# Mutating a minibinder against an AbiEi family antitoxin

The target is the type IV toxin-antitoxin system AbiEi family antitoxin domain-containing protein from Nocardiaceae.

Target sequence: MGLPAAMVTRHAERCDRFGRVFTRRQALDRGLSDAQIHRGVRSGDLTRVSRGALAQSERWAELAAVERYRATVLAAVGRCTTGAVVSHVSAAVLHSLPLLRPDFDAVHFSEDGRGGGHRAHRILHRVSLAPADVSVLDGVAVTTPARTAVDVACLGSFEQAVCVLESALRSGVSAEDIDDVLARLGKRRGIGVARRGAAFADDRTESIGESWSRAQMASWPDIPLPRLQHEFRTPEGLFVARTDFDRDGVLVGEFDGMVKYAKDASDAVLAERRRETNLHALGVHVVRWTWSDSRRPGALHRLLRQGLERVGR

Starting binder sequence: DEDEAEDYETRLKNFLKVFAFLLKLAEKVKKSGGGHDKEALKKLIEESIEQFEKFLKEFIEYLKQ

Backbone model:
């Protein structure tokens, strides 16, 4: 797996890992013009994260909101006089588990026994908590990453459930840990969505964008679920690429926030062009999409349908 | 400095809340817990002690300044 989520949440330099941060050069190489970049920044569709670095504004705003919410959660812990356990989206943020469109309107606590409630900006969930559901994070009692993912999944859509469950898997939570939580919870509101999400979740997705896209594909009967992280090689065995998604080795789909890592833009651009040329030489057609395509109704579906038709699937 | 000292005080208070919570969990396990619950509680206590020790070492280093 990759670095723990907590280690990747620092400062603007880490935006390359979260927000699909990209350079102006990378944008130009992917077909945007200077005019389009300028308009994106002026219109608010793109955010200038730092000198020479851009992000899609929607993605960036969600990252900044997470940092503000974390501070709110920690402040609420300091004012809590009970043995309540931080839970749900609040716990997810403390564990640095990426989420799809989280609701940060309230801080969430869970406690055994009677008397849940909603107060301004606080929710106390009355739920069963086994000792196995609780962890301690820097002096804060918080639900384990596995319990947290299931709790969040129960309150969300299928897409949100898949995203949080895959975030947990990528962070090192085992599928068995998730299954154990589900077994302990039994029947409750949202458990069906959580169970469907857990059965669908795959630890090979590498970001929320990939998780979300894959979950969207499940809703379209005419889009087959893809193979993940397949390595393409020349007939001689030389490595060409490892791709987000593929169908039968002839169609590659990639979630492209226009950023994977910060690096020398010149070398990265040349490497990306060579990679695409080599995939094309293998007879592989590539479809790329962004947050905007996943967000707009029908956009990702049409792109995938067109790609499949192009390769006779 | 005064902001850093308040941070250590807050974190100490939070750890004390954790130990109070562990007492509540121990009571629950005593009343209705099986062997799995006892083992999970043991692990949670061990994690809490380890984190508290780490915190105290950090606080001691701060006080040396």

All structures and effects on binding described here are computed predictions, not measurements.

## 1. Y8H+E47K

In the starting binder, our first parent sequence, Tyr8 on helix 1 makes no lasting target contact, and Glu47 on helix 2 grazes target Ser135 and Val136. The Y8H+E47K variant's predicted affinity stays about level with the parent's.

His8 and Lys47 are as peripheral as the residues they replace, which probably explains the tolerance. Neither is kept.

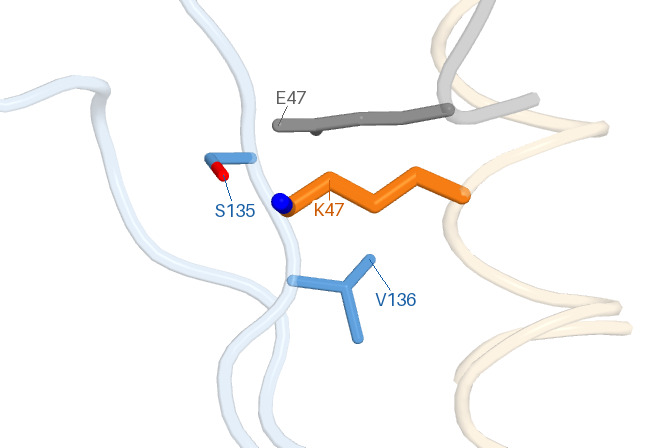
E47K beside target Ser135 and Val136, with the old side chain gray, the new one orange and target residues blue. Dashes in these pictures mark polar contacts in a single prediction; the description keeps to bonds found in a majority of the models.

## 2. K17R+K24E+L44Q

On binder helix 1, Lys17 hydrogen-bonds to the target backbone at Val77, Gly78 and Cys80, and Lys24 brushes target Gly83. On helix 2, Leu44 rests against target Val134 and Ser135. This variant is predicted to lose a great deal of affinity.

Arg17 still bonds to the backbone, Glu24 meets target Thr82, and Gln44 bonds to the backbone of target Pro131 and Val134. A polar amide may replace leucine poorly against a valine, although the three effects cannot be separated. The parent stands.

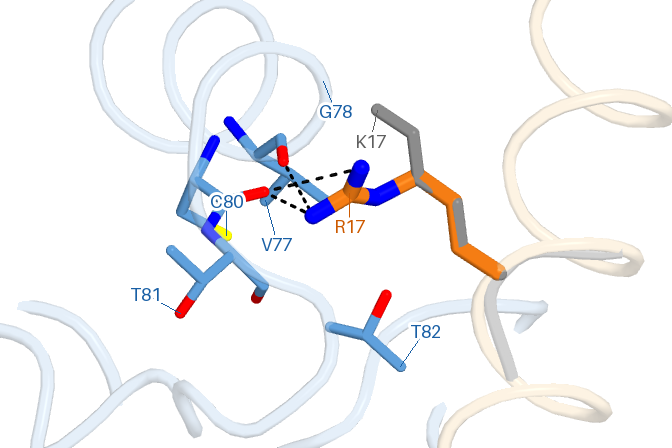
K17R near target Val77, Gly78, Cys80 and Thr81, with the old binder overlaid on the new pose.

## 3. A5L+S48T

Binder Ala5 lies outside the interface on helix 1, while Ser48 on helix 2 just reaches target Val136. A5L+S48T likely makes the modelled binder neither tighter nor looser than the parent.

Leu5 finds no partner and Thr48 remains marginal, so the added bulk apparently buries little. The parent is unchanged.

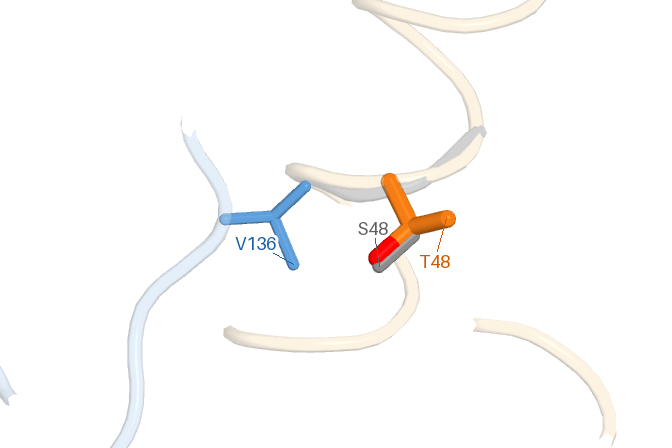
S48T next to target Val136.

## 4. V18N+F21E+L44F

Midway along binder helix 1, Val18 contacts target Val136, Gly139 and Val140, and Phe21 covers target Gly83, Val85 and Val134. Binder Leu44 also meets Val134. Predicted binding goes down sharply with V18N+F21E+L44F.

On the target, Asn18 lets go of Val140, Glu21 trades Gly83 and Val134 for Ala141, and Phe44 adds Val136. Placing a carboxylate on the nonpolar patch once covered by a ring is a plausible cost, though not an isolated one. The variant is dropped.

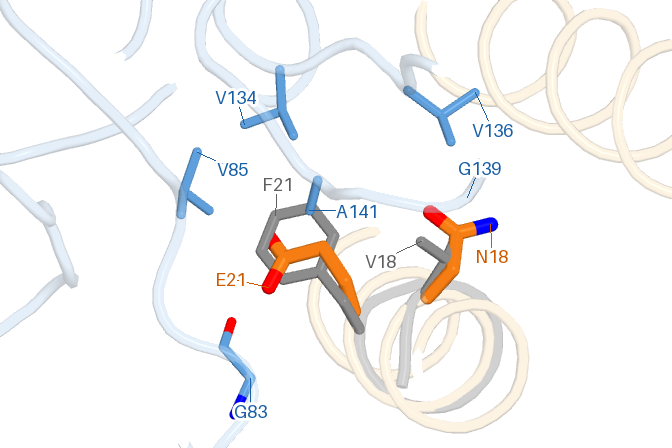
F21E and V18N among target Gly83, Val85, Val134, Val136 and Gly139, with the old binder superimposed.

## 5. N14M+L25W

On helix 1, binder Asn14 skims target Val77, Gly78, Gly139 and Val140, while binder Leu25 leans on target Pro131. The N14M+L25W variant's computed affinity sinks far below the parent's.

Met14 settles against target Val77, and Trp25 spreads over target Leu129, Ala130, Pro131 and Val134. These added contacts do not explain the loss, although the indole may be too bulky for this loop. The parent stays.

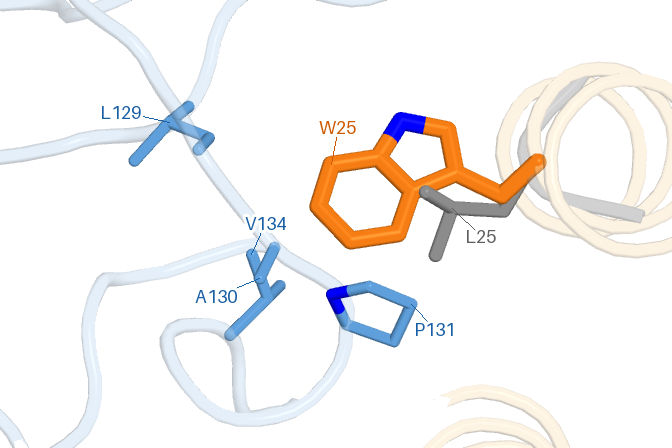
L25W against target Leu129, Ala130, Pro131 and Val134, with the old binder overlaid.

## 6. K17R+L25Y+Q51L

Binder Lys17 bonds to the target backbone around Gly78, and binder Leu25 touches target Pro131. Gln51, on helix 2, hydrogen-bonds to the backbone of target Val136 and Asp138. This variant of the binder loses much of its predicted affinity.

Arg17 keeps bonds to target Gly78 and Cys80, and Tyr25 gains one to the backbone of target Leu129. Leu51 still touches Val136, but its side chain cannot hydrogen-bond. That loss, or another large ring at position 25, may be responsible. Nothing carries forward.

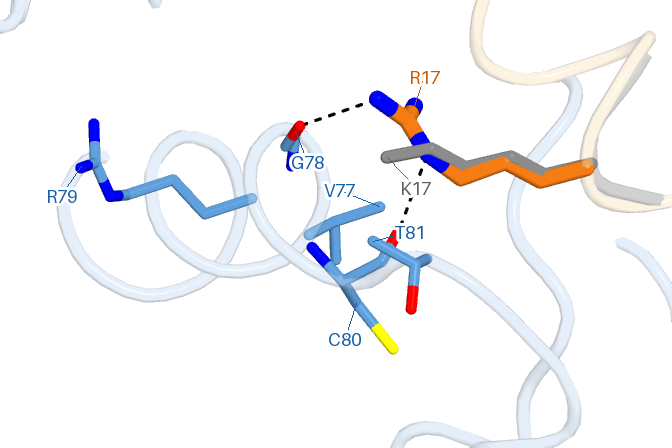
K17R beside the target stretch from Val77 to Thr81, with the old binder superimposed.

## 7. V18Q+K28R

Binder Val18 sits against target Val136, Gly139 and Val140. Further along helix 1, Lys28 forms a salt bridge with target Asp112 and bonds to the backbone of target Leu129. V18Q+K28R is expected to leave the binder neither tighter nor looser.

Arg28 reproduces lysine's interactions, while Gln18 bonds to the backbone of target Gly139 and Val140. Position 18 seems to accept a polar group that finds backbone partners. The parent is retained.

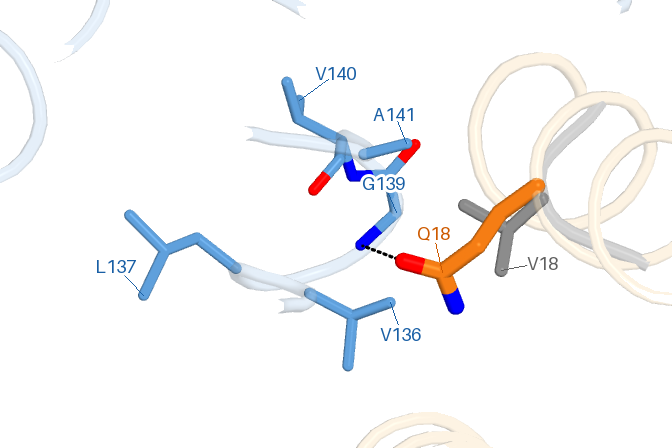
V18Q near target Val136, Gly139 and Val140, with the old binder overlaid.

## 8. N14Y+K28A+S48A

Binder Asn14 and Ser48 touch the target only lightly, whereas Lys28 holds target Asp112 and Leu129. With N14Y+K28A+S48A, computed binding goes down.

Tyr14 gains packing and bonds to the backbone of target Leu74 and Gly78, Ala48 stays marginal, and Ala28 has no stable contact. Losing lysine's salt bridge and hydrogen bond probably outweighs anything tyrosine adds. The variant is set aside.

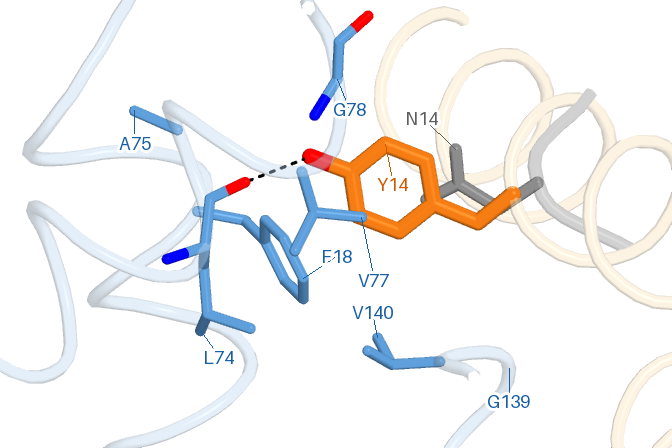
N14Y among target Leu74, Val77, Gly78 and Val140, with the old binder superimposed.

## 9. V18T+L25M

Binder Val18 makes only packing contacts with target Val136, Gly139 and Val140, as binder Leu25 does with target Pro131. The V18T+L25M variant's predicted affinity rises above the parent's.

Thr18 stays against Val136 and hydrogen-bonds to the backbone of target Gly139 and Ala141, while Met25 keeps Pro131. Binder Asn14, Ala20 and Val29 now pack against target Val140, Thr82 and Pro131, respectively. Threonine plausibly helps by adding a hydroxyl within valine's shape, and flexible methionine may let the helix settle, but neither is tested alone. This variant becomes the parent sequence.

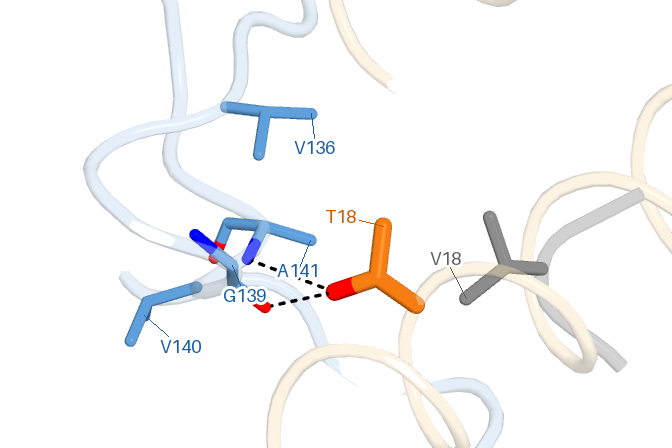
V18T with target Val136, Gly139, Val140 and Ala141.

## 10. A40L+L44A

On binder helix 2, Ala40 nestles against target Pro131 and Ala132, and Leu44 against target Val134 and Ser135. The A40L+L44A variant loses predicted affinity relative to the new parent.

Leu40 reaches no new partners, and Ala44 only grazes target Val136. The salt bridge from binder Arg11 to target Asp138 also disappears. Bulk at position 40 apparently cannot replace the packing removed at 44, and the parent stands.

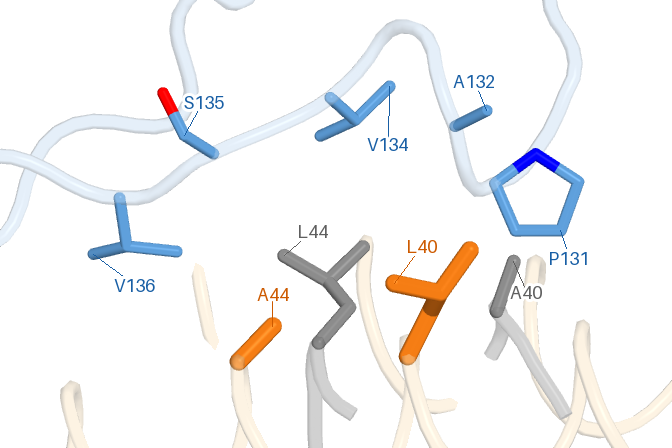
A40L and L44A facing target Pro131, Ala132, Val134, Ser135 and Val136.

## 11. A40G+S48E

Binder Ala40 contacts target Pro131 and Ala132, and binder Ser48 lies at the edge of target Val136. A40G+S48E likely makes the modelled binder much looser.

Gly40 scarcely reaches Pro131, while Glu48 presses against Val136. Glycine removes a packing methyl and tends to destabilize helices, and glutamate brings charge to a nonpolar side chain. Either could account for the drop, and neither is kept.

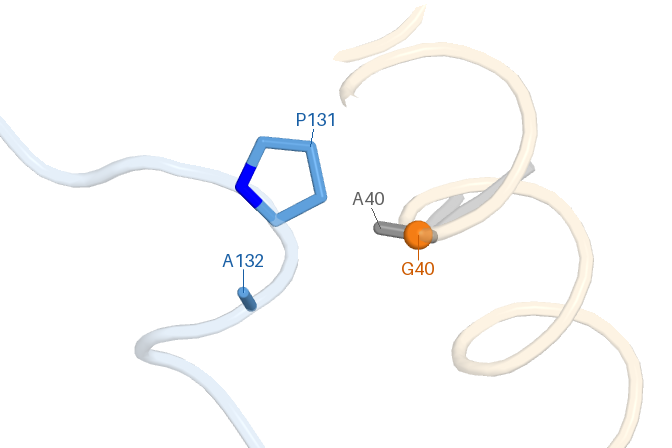
A40G beside target Pro131 and Ala132.

## 12. M25L+V29Q+Q51E

Binder Met25 and Val29 both touch target Pro131, and binder Gln51 bonds to the backbone of target Val136 and Asp138. Predicted binding goes down with M25L+V29Q+Q51E.

Leu25 and Gln29 make no lasting contact, Glu51 loses the bond to Val136, and binder Lys28 loses its bond to target Leu129. Thinner packing around the proline may contribute, as may the loss of glutamine's hydrogen-bond donor. The parent remains.

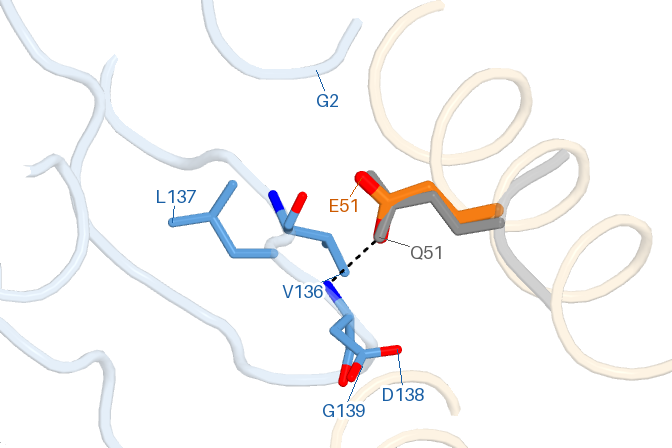
Q51E near target Val136, Leu137, Asp138 and Gly139.

## 13. R11S+N14S+F21S

Along binder helix 1, Arg11 pairs with target Asp138, Asn14 touches target Val140, and Phe21 covers target Gly83, Val85 and Val134. This variant's computed affinity falls below the parent's.

The binder shifts on the target. Ser11 loses contact, while Ser14 and Ser21 bond to the backbone of target Gly139 and Gly83, respectively. These bonds probably cannot repay the loss of an aromatic ring and a salt bridge. The serines are discarded.

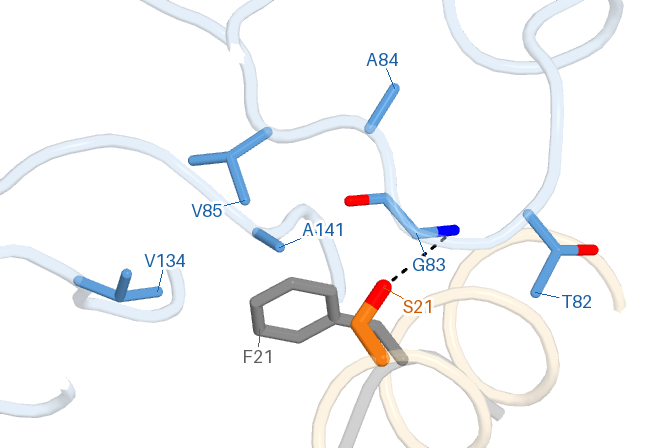
F21S among target Gly83, Val85, Val134 and Ala141.

## 14. K17R+S48T+E50K

In this parent, binder Lys17 bonds to the backbone of target Val77 and Gly78. On helix 2, Ser48 grazes target Val136 and Glu50 has no stable target contact. The K17R+S48T+E50K variant is predicted to gain affinity.

Arg17 keeps the Val77 bond and lies against target Val77 and Thr82, while Thr48 and Lys50 add no contacts. Arginine's packing may help, but K17R also appears in variants 2 and 6, which fare far worse, so any benefit may depend on the surrounding sequence or be masked there. All three mutations are kept.

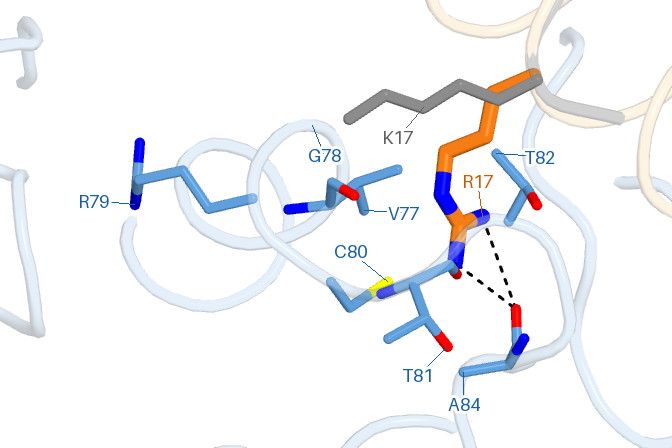
K17R beside target Val77, Gly78, Cys80 and Thr82.

## What this target wants from a binder

The best design overall is variant 14, which carries K17R+V18T+L25M+S48T+E50K relative to the start. It is predicted to bind better than the starting binder, with a confidently modelled interface.

Final binder sequence: DEDEAEDYETRLKNFLRTFAFLLKMAEKVKKSGGGHDKEALKKLIEETIKQFEKFLKEFIEYLKQ

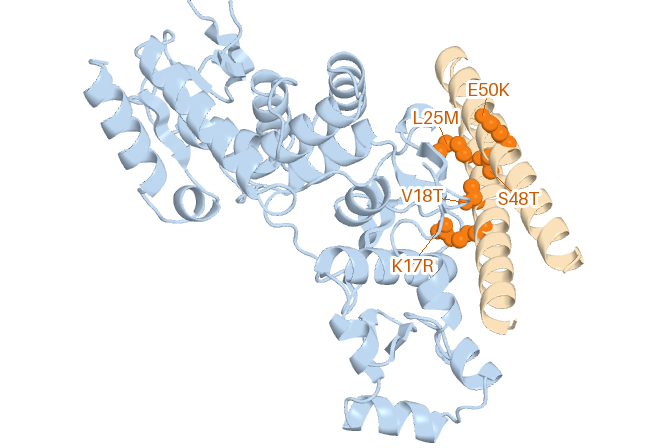
The final complex, with the target pale blue, the binder pale orange and side chains that differ from the start as orange spheres.

The predictions favor a binder that covers the target's small nonpolar side chains while hydrogen-bonding to the backbone between them. Because every variant combines mutations, preferences at single positions remain inferences.

On binder helix 1, they favor arginine or lysine at 17 near target Val77, and threonine at 18 to bond with target Gly139 and Ala141. They also favor phenylalanine at 21 over target Val85 and Val134, methionine at 25 and valine at 29 against target Pro131, and a long positive side chain at 28 for target Asp112. Binder Phe15 lies against target Asp138 and Gly139 but is never varied. On helix 2, they favor small alanine at 40, nonpolar leucine at 44 and a backbone-bonding glutamine at 51.

The changes to avoid are those that accompany weaker predicted binding: large rings at 25, charged or small polar residues at 21, alanine at 28, glycine at 40, glutamate at 48, and the tested replacements of binder Asn14, Leu44 and Gln51. Extra contacts alone do not ensure a better prediction.